Mutations in a minibinder against a Streptomyces head-tail adaptor protein

The target was a head-tail adaptor protein from Streptomyces, or possibly one domain of it: MLAVGTTTITVYRGTTTDAWGDEADTDTPVHTGIVASITEQSRRVTTRDDPTPRIVRYAVSRVTAGTDITDQDRIRDERTGAVYIVEAVSSMNSPVVAADLRLDLRRTT

The starting design was a 70-residue minibinder: SNIYMKLIRKEEDGEIFYLLYLKEEGSNDSVFIKLSEHDAQVIVDYYKKYGKKALLAELRFLFEISMNVN

Folding the sequences together gives this model.
């Protein structure tokens, strides 16, 4: 197995209500110490009709199958301190092979 | 289909890092993956030990590579 971007993540989920009735992100993690990979990537997209390339920046993470992470969870990369929003969770294309999960991430910090 | 792969060393603002460039033949899309010096060496070592095909199989899962050519 290729091991690049190896780190440990902490997962936060949901909001809580403060004394004024305002919603705030939860500070208590739902999971800690999860081994993961995180890599920052950029995709260059061009068309034949547009001479200016478009650059899309994002991050991708890999975690073991069965990890309890869902879209809109927040994760902290404990190596770098960066915080991300999970925008999508998917598995490999083959349902007959147990596969790690891919997390599509948007950096917030 | 063939995937062109190149490892590019960069130095910006005193930071040394690598970009792994991936482009599928016939695709308009390309991907740059930012790697630390350590992770770039992991990629090189994996390539040397297992070959290009095995490396690309690992990379397709982690890094979205478009197979769709219009």
């Amino acid at each position: 197995m290729l091991a690049v971007g190896t780190t440990t993540i902490t997962v936060y989920r949901g909001t809580t209500t403060d004394a004024w009735g305002d919603e705030a992100d939860t500070d208590t993690p739902v999971h800690t110490g999860i081994v993961a990979s995180i890599t920052e990537q950029s995709r260059r997209v061009t068309t034949r009709d547009d001479p200016t390339p478009r650059i899309v920046r994002y991050a991708v993470s890999r975690v073991t199958a069965g990890t309890d992470i869902t879209d809109q969870d927040r994760i902290r990369d404990e190596r770098t301190g960066a915080v991300y929003i999970v925008e999508a969770v998917s598995s490999m294309n083959s349902p007959v092979v147990a596969a790690d999960l891919r997390l599509d991430l948007r950096r917030t910090t | 289909s063939n995937i062109y792969m190149k490892l590019i060393r960069k130095e910006e603002d005193g930071e040394i890092f690598y970009l792994l460039y991936l482009k599928e033949e016939g695709s308009n899309d390309s991907v740059f993956i930012k790697l630390s010096e350590h992770d770039a060496q992991v990629i090189v070592d994996y390539y040397k030990k297992y070959g290009k095909k095995a490396l690309l199989a690992e990379l397709r899962f982690l890094f979205e590579i478009s197979m769709n050519v219009n």

All structures and effects on binding below are a model's estimates, presumably sensible but never measured.

The first variant carried I33Y, and predicted affinity decreased relative to the starting design. Ile33, on the binder's third strand, had rested against target Gln41, whereas with tyrosine the model could not place the binder reliably. A large aromatic ring may have been too bulky for this site.

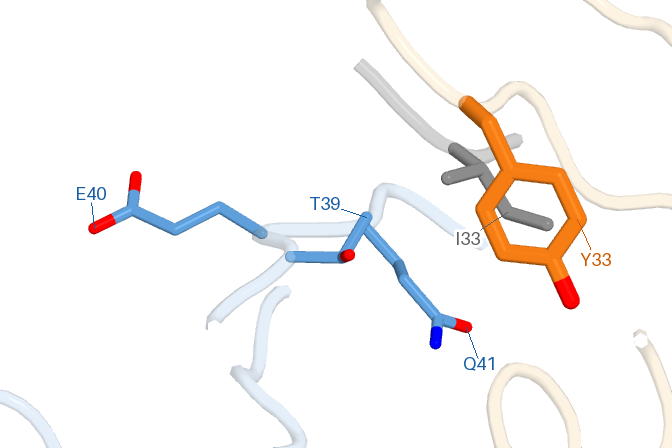
I33Y near target Thr39, Glu40 and Gln41, with the old side chain in gray, the new one in orange and target residues in blue. Throughout, dashed lines are the polar contacts of just the one model drawn; the description keeps to bonds found in a majority of the models.

L62V, in the binder's second helix, was predicted to be tolerated, with no clear change in binding. The leucine had packed against target Arg62, while the shorter valine only grazed target Val60 and Arg62. A new hydrogen bond from binder Ser66 to target Arg43 may have offset the lost packing. The starting design remained the running best.

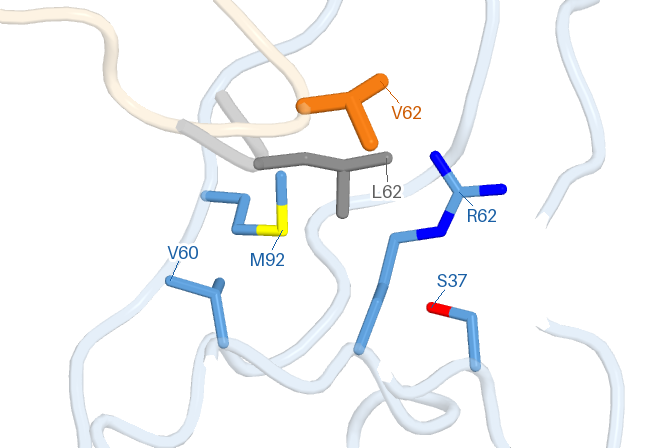
L62V beside target Ser37, Val60, Arg62 and Met92.

Together, N28S and S30Y left predicted affinity about the same. Binder loop position 28 made only glancing contact with either side chain. On the third strand, Tyr30 kept the serine's backbone hydrogen bond to target Arg44 and added packing against that residue. Main-chain pairing can survive a change of side chain, which may explain the tolerance. Neither mutation was kept.

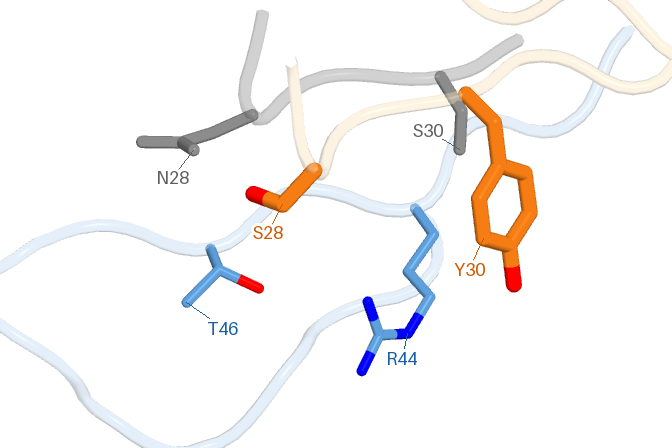
S30Y and N28S with target Arg44 and Thr46.

With I33F, the design was less likely to bind, by the model. In place of the complex in which Ile33 met target Gln41, no dependable arrangement emerged. Phenylalanine lacks the hydroxyl of tyrosine yet fared similarly, suggesting that the size or shape of the ring was the difficulty in both cases.

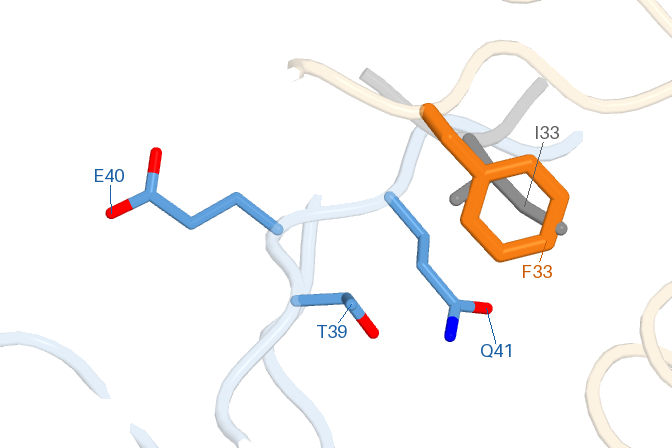
I33F near target Thr39, Glu40 and Gln41.

The combination S30T, L55W and E58Y gave a predicted loss. Binder Ser30 had paired with the backbone of target Arg44, and Leu55, in the second helix, had touched target Leu2. Nearby Glu58 had packed against target Met1 and Leu2, hydrogen-bonded to the Leu2 backbone and formed a salt bridge with target Arg62. The variant's placement was uncertain. Two aromatic rings might have crowded the start of the target chain, but no single mutation could be blamed.

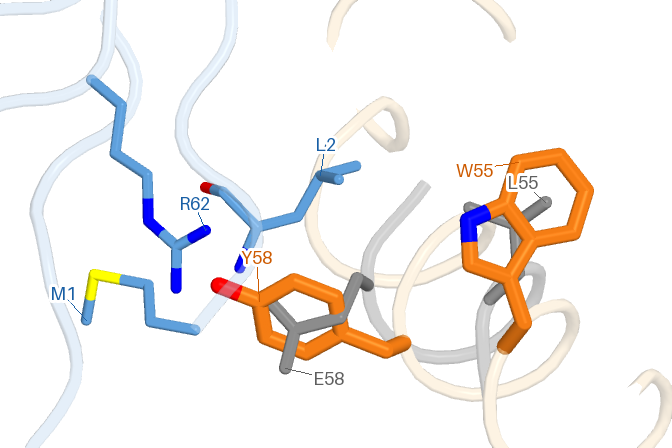
E58Y and L55W, overlaid on the earlier design's pose, with target Met1, Leu2 and Arg62.

A variant bearing I33N, E58M and E64D was predicted to be damaging. These mutations put a polar group where binder Ile33 had met target Gln41, removed the charge facing target Arg62, and shortened loop residue Glu64, which had made a salt bridge with target Arg102 and a backbone hydrogen bond to target Arg43. Any of these could have mattered, and the model offered no trustworthy complex to inspect.

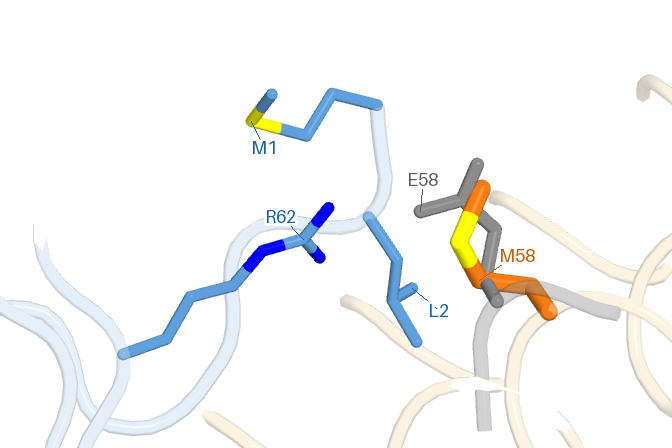
The E58M mutation of this variant, superimposed on the earlier pose beside target Met1, Leu2 and Arg62.

D39S, in the binder's first helix, was predicted to diminish binding. The aspartate had lain against target Val4 and hydrogen-bonded to the backbone of target Gly5. With serine, the binding geometry was left in doubt. This shorter, uncharged side chain probably could not reproduce those contacts.

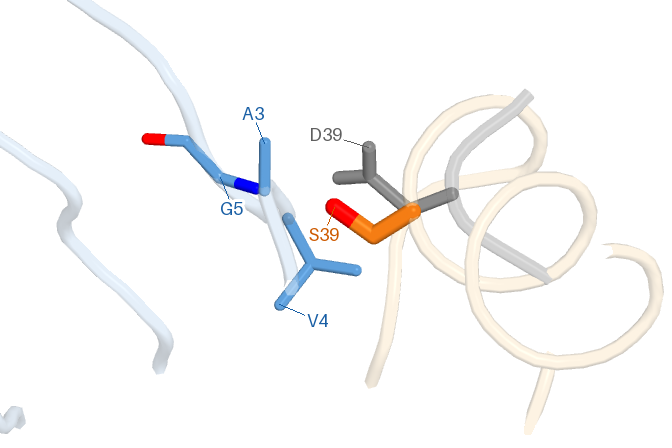
D39S, overlaid on the earlier pose, with target Ala3, Val4 and Gly5.

When E58M was made alone, predicted affinity decreased sharply, and no convincing complex formed. Methionine offers a similar length for packing against target Met1 and Leu2, but has no carboxylate to engage the Leu2 backbone or target Arg62. The polar contacts of binder Glu58 therefore appeared important. The contacts did not explain why the loss was milder when I33N and E64D were also present.

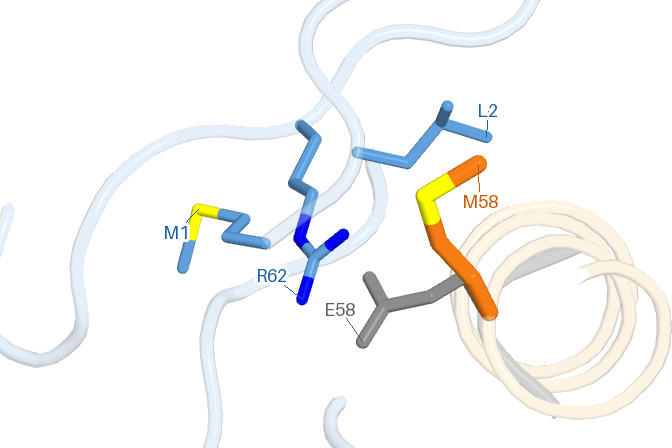
E58M alone, placed on the earlier pose near target Met1, Leu2 and Arg62.

D29E, on the binder's third strand, was predicted to boost binding. Aspartate had only brushed target Arg44 and Val45, whereas glutamate packed against target Arg43 and Val45 and formed a salt bridge with Arg43. The extra methylene group presumably brought the same charge within reach of a partner. Binder Asn28 also gained hydrogen bonds to the backbone of target Thr46. This variant became the running best.

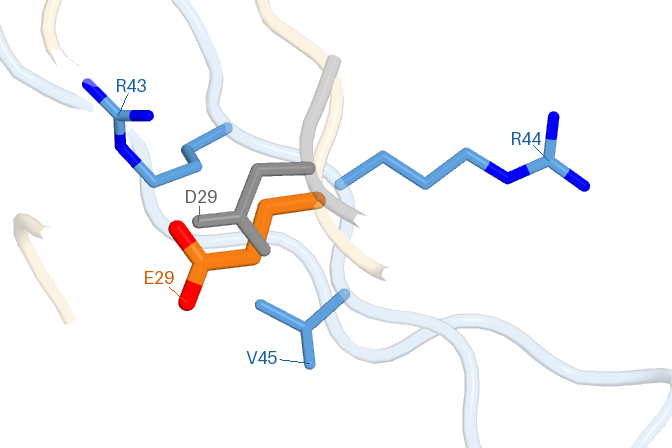
D29E alongside target Arg43, Arg44 and Val45.

On that background, F63L produced a predicted gain and was carried forward. In the running best, Phe63, in the loop after the binder's second helix, had made little contact with target Gln41 and Arg102. Leu63 hydrogen-bonded to Arg102 through its backbone, so the smaller side chain may have let the loop settle differently. Binder Glu64 also gained a salt bridge with target Arg43 and packing against target Tyr58, although it approached the like charge of target Asp104.

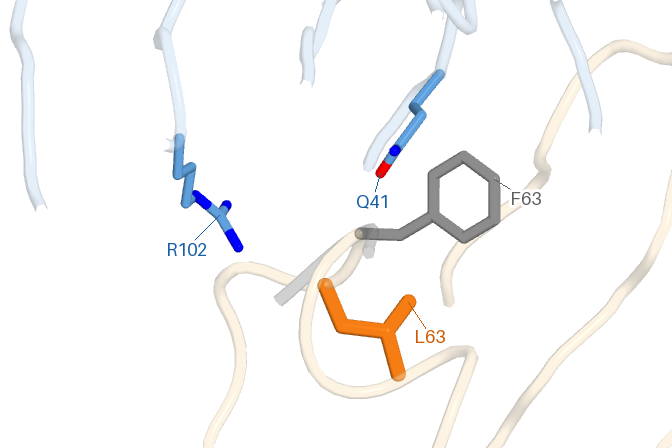
F63L with target Gln41 and Arg102, the old binder overlaid on the new pose.

The single mutation E64D lowered predicted affinity. Binder Glu64 had reached target Arg43 and Tyr58, but aspartate scarcely met target Arg43 and Arg102, and the bond from binder Leu63 to Arg102 disappeared. Because the charge was unchanged, the shorter reach was the likely cause.

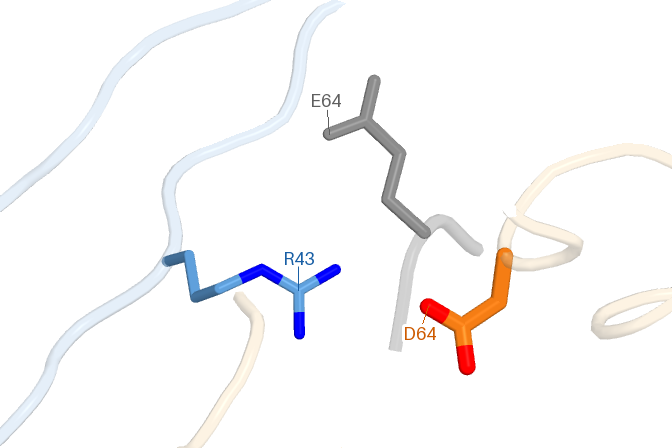
E64D with target Arg43, the old binder superimposed on the new pose.

Pairing L62Y with E64P was predicted to be roughly neutral, and the running best stood. Binder Leu62 had made a backbone hydrogen bond to target Gln41, while tyrosine only skimmed the surface around target Ser37, Gln41 and Arg62. Proline gave up the salt bridge to target Arg43, and binder Ile65 lost its packing there. Removing the acid near target Asp104 may have compensated.

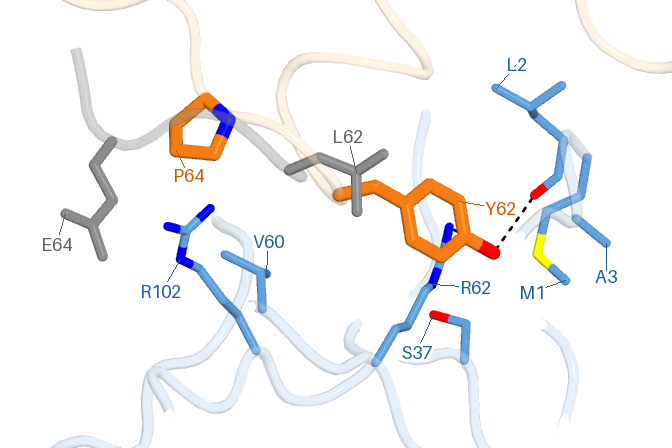
L62Y and E64P among target residues including Leu2, Ser37, Val60, Arg62 and Arg102.

Y46V, in the binder's first helix, made binding less likely, by the model. Tyrosine had packed against target Leu2, which valine hardly reached, so a large side chain seemed necessary to cover this hydrophobic spot. Elsewhere, binder Ile65 lost its contact with target Arg43.

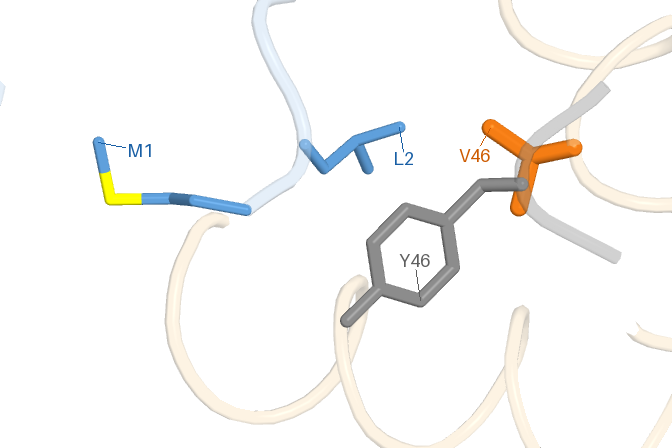
Y46V beside target Met1 and Leu2.

N28L with F32W brought a large predicted loss. Both binder positions kept their main-chain pairing, with target Thr46 and Ser42 respectively. However, leucine lacked the asparagine's additional hydrogen bond to the Thr46 backbone, and tryptophan, on the third strand, lost the phenylalanine's packing against target Arg44. Although binder Leu62 gained contact with target Val60, contacts with target Glu40, Tyr58 and Arg102 were lost, suggesting a wider shift that either mutation could have caused.

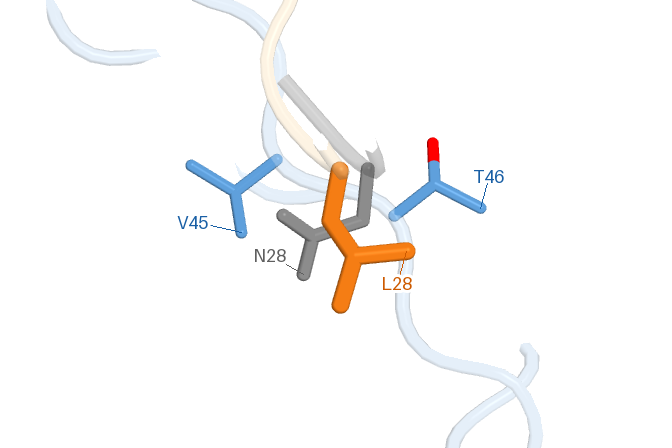
N28L next to target Val45 and Thr46.

The set S30E, R60A and E64P was predicted to be advantageous and joined the running best. Binder Glu30 preserved the backbone bond to target Arg44 while adding packing and a salt bridge, as suits an acid beside an arginine. Position 60, in the binder's second helix, was peripheral before and after, though alanine removed a positive charge near target Arg102. Pro64 lay against target Arg43 in place of the earlier salt bridge and removed the like charge near target Asp104. The individual contributions could not be separated.

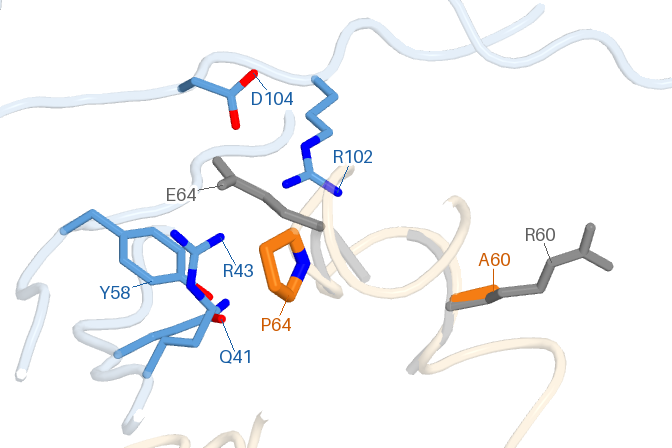
E64P and R60A with target Gln41, Arg43, Tyr58, Arg102 and Asp104.

With L62Y and I65P, predicted affinity increased, and both were retained. Binder Tyr62 kept the leucine's backbone bond to target Gln41, hydrogen-bonded to target Ser37 and packed against target Thr39 and Arg62. In the loop, Ile65 had lacked a steady contact, and Pro65 only grazed target Arg102. Tyrosine had made much looser contacts in the earlier L62Y variant, so its fit probably depended on its surroundings, perhaps on a loop stiffened by consecutive prolines.

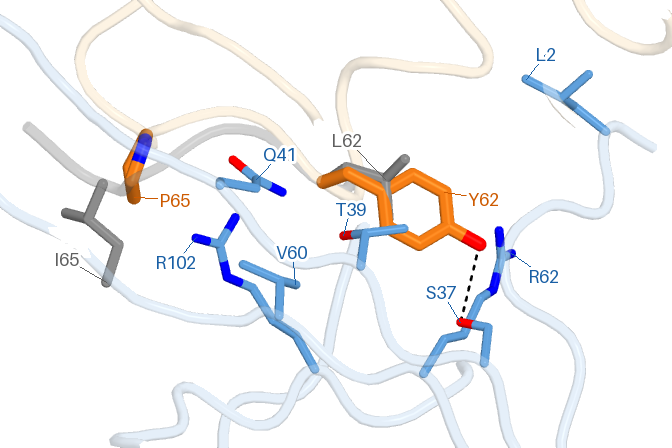
L62Y and I65P with target residues including Ser37, Thr39, Gln41, Arg62 and Arg102.

Introducing E30R, F61R and L63F was predicted to diminish binding greatly. Binder Phe61, in the second helix, had nestled among target Arg62, Met92, Asp100, Leu101 and Arg102. Arginine formed a salt bridge with Asp100 but lost most of that packing and sat near the positive charge of Arg62. Binder Arg30 hydrogen-bonded to target Thr46 but forfeited the salt bridge to target Arg44. Phe63 kept the backbone bond to target Arg102, while binder Tyr62 switched its hydrogen bond from target Ser37 to the Leu2 backbone. Lost packing and added positive charge on an arginine-rich surface were plausible causes.

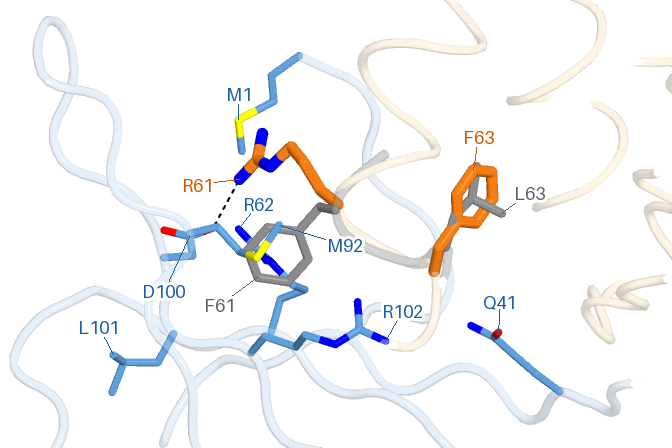
F61R and L63F near target residues including Arg62, Met92, Asp100, Leu101 and Arg102.

The variant containing A60Y and Y62V was far less likely to bind, by the model. Binder Tyr60, like the alanine before it, hardly engaged target Met92. Val62 lost the tyrosine's hydrogen bonds and packing, and binder Lys34, Leu59 and Phe61 lost interactions with target Glu40, Leu2 and Arg102, respectively. Valine had been tolerated in place of leucine, so the result may have reflected how much more tyrosine supplied, an effect of A60Y, or both.

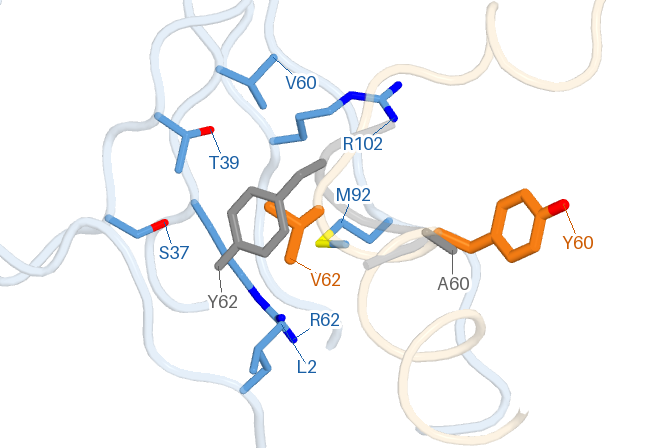
Y62V and A60Y with target residues including Ser37, Thr39, Val60, Arg62, Met92 and Arg102.

Combining F32W, D39T and P65L was predicted to be severely damaging. Binder Trp32 kept its backbone pairing and packed against target Ser42 and Arg44, and Leu65 gained packing against target Met92 and Arg102. Threonine at binder position 39, however, lost the aspartate's contacts with target Val4 and Gly5, and binder Glu30, Ile33 and Ile43 also lost packing. The D39S result pointed toward the missing aspartate, but F32W had also appeared in a large predicted loss, so the cause remained unresolved.

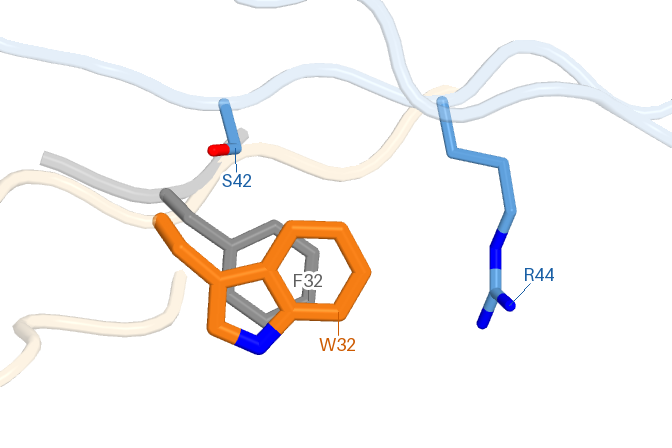
F32W beside target Ser42 and Arg44.

The best design overall carried D29E, S30E, R60A, L62Y, F63L, E64P and I65P. Its interface was modelled with confidence, and its predicted binding was far better than that of the start.

Its sequence was: SNIYMKLIRKEEDGEIFYLLYLKEEGSNEEVFIKLSEHDAQVIVDYYKKYGKKALLAELAFYLPPSMNVN

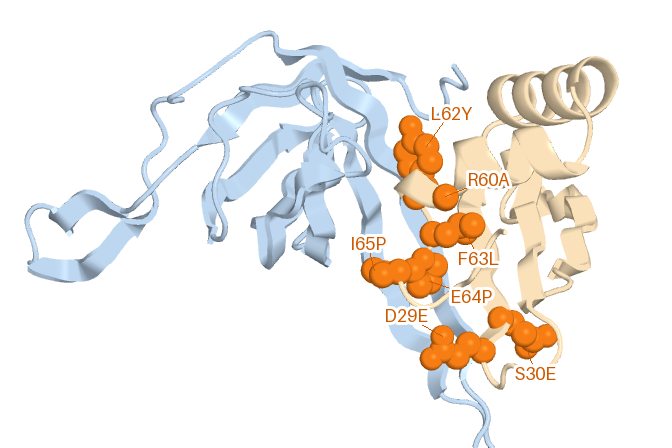
The final complex, with the target in pale blue, the binder in pale orange and side chains that differ from the start as orange spheres.

Against this target, the predictions favored a binder strand whose positions 30, 32 and 34 paired with the backbone of target Arg44, Ser42 and Glu40, extended by binder Asn28 at target Thr46. Glutamates suited binder positions 29 and 30, near the target's arginines, along with phenylalanine at 32 and isoleucine at 33. At the start of the target chain, they favored hydrophobic cover for Leu2 and Val4 from binder Ile43, Tyr46 and Leu59, with binder Asp39 and Glu58 hydrogen-bonding to the target backbone. Binder Phe61 filled the patch around target Met92 and Leu101, and Tyr62 reached target Ser37 when followed by leucine and two prolines.

The predictions argued against aromatic rings at binder position 33, a small side chain at 46, and removal of the carboxylate at 39 or, especially, 58. With less certainty, because the mutations came in groups, they also disfavored tryptophan at 32, valine in place of Tyr62, and positive charge at 30 or 61.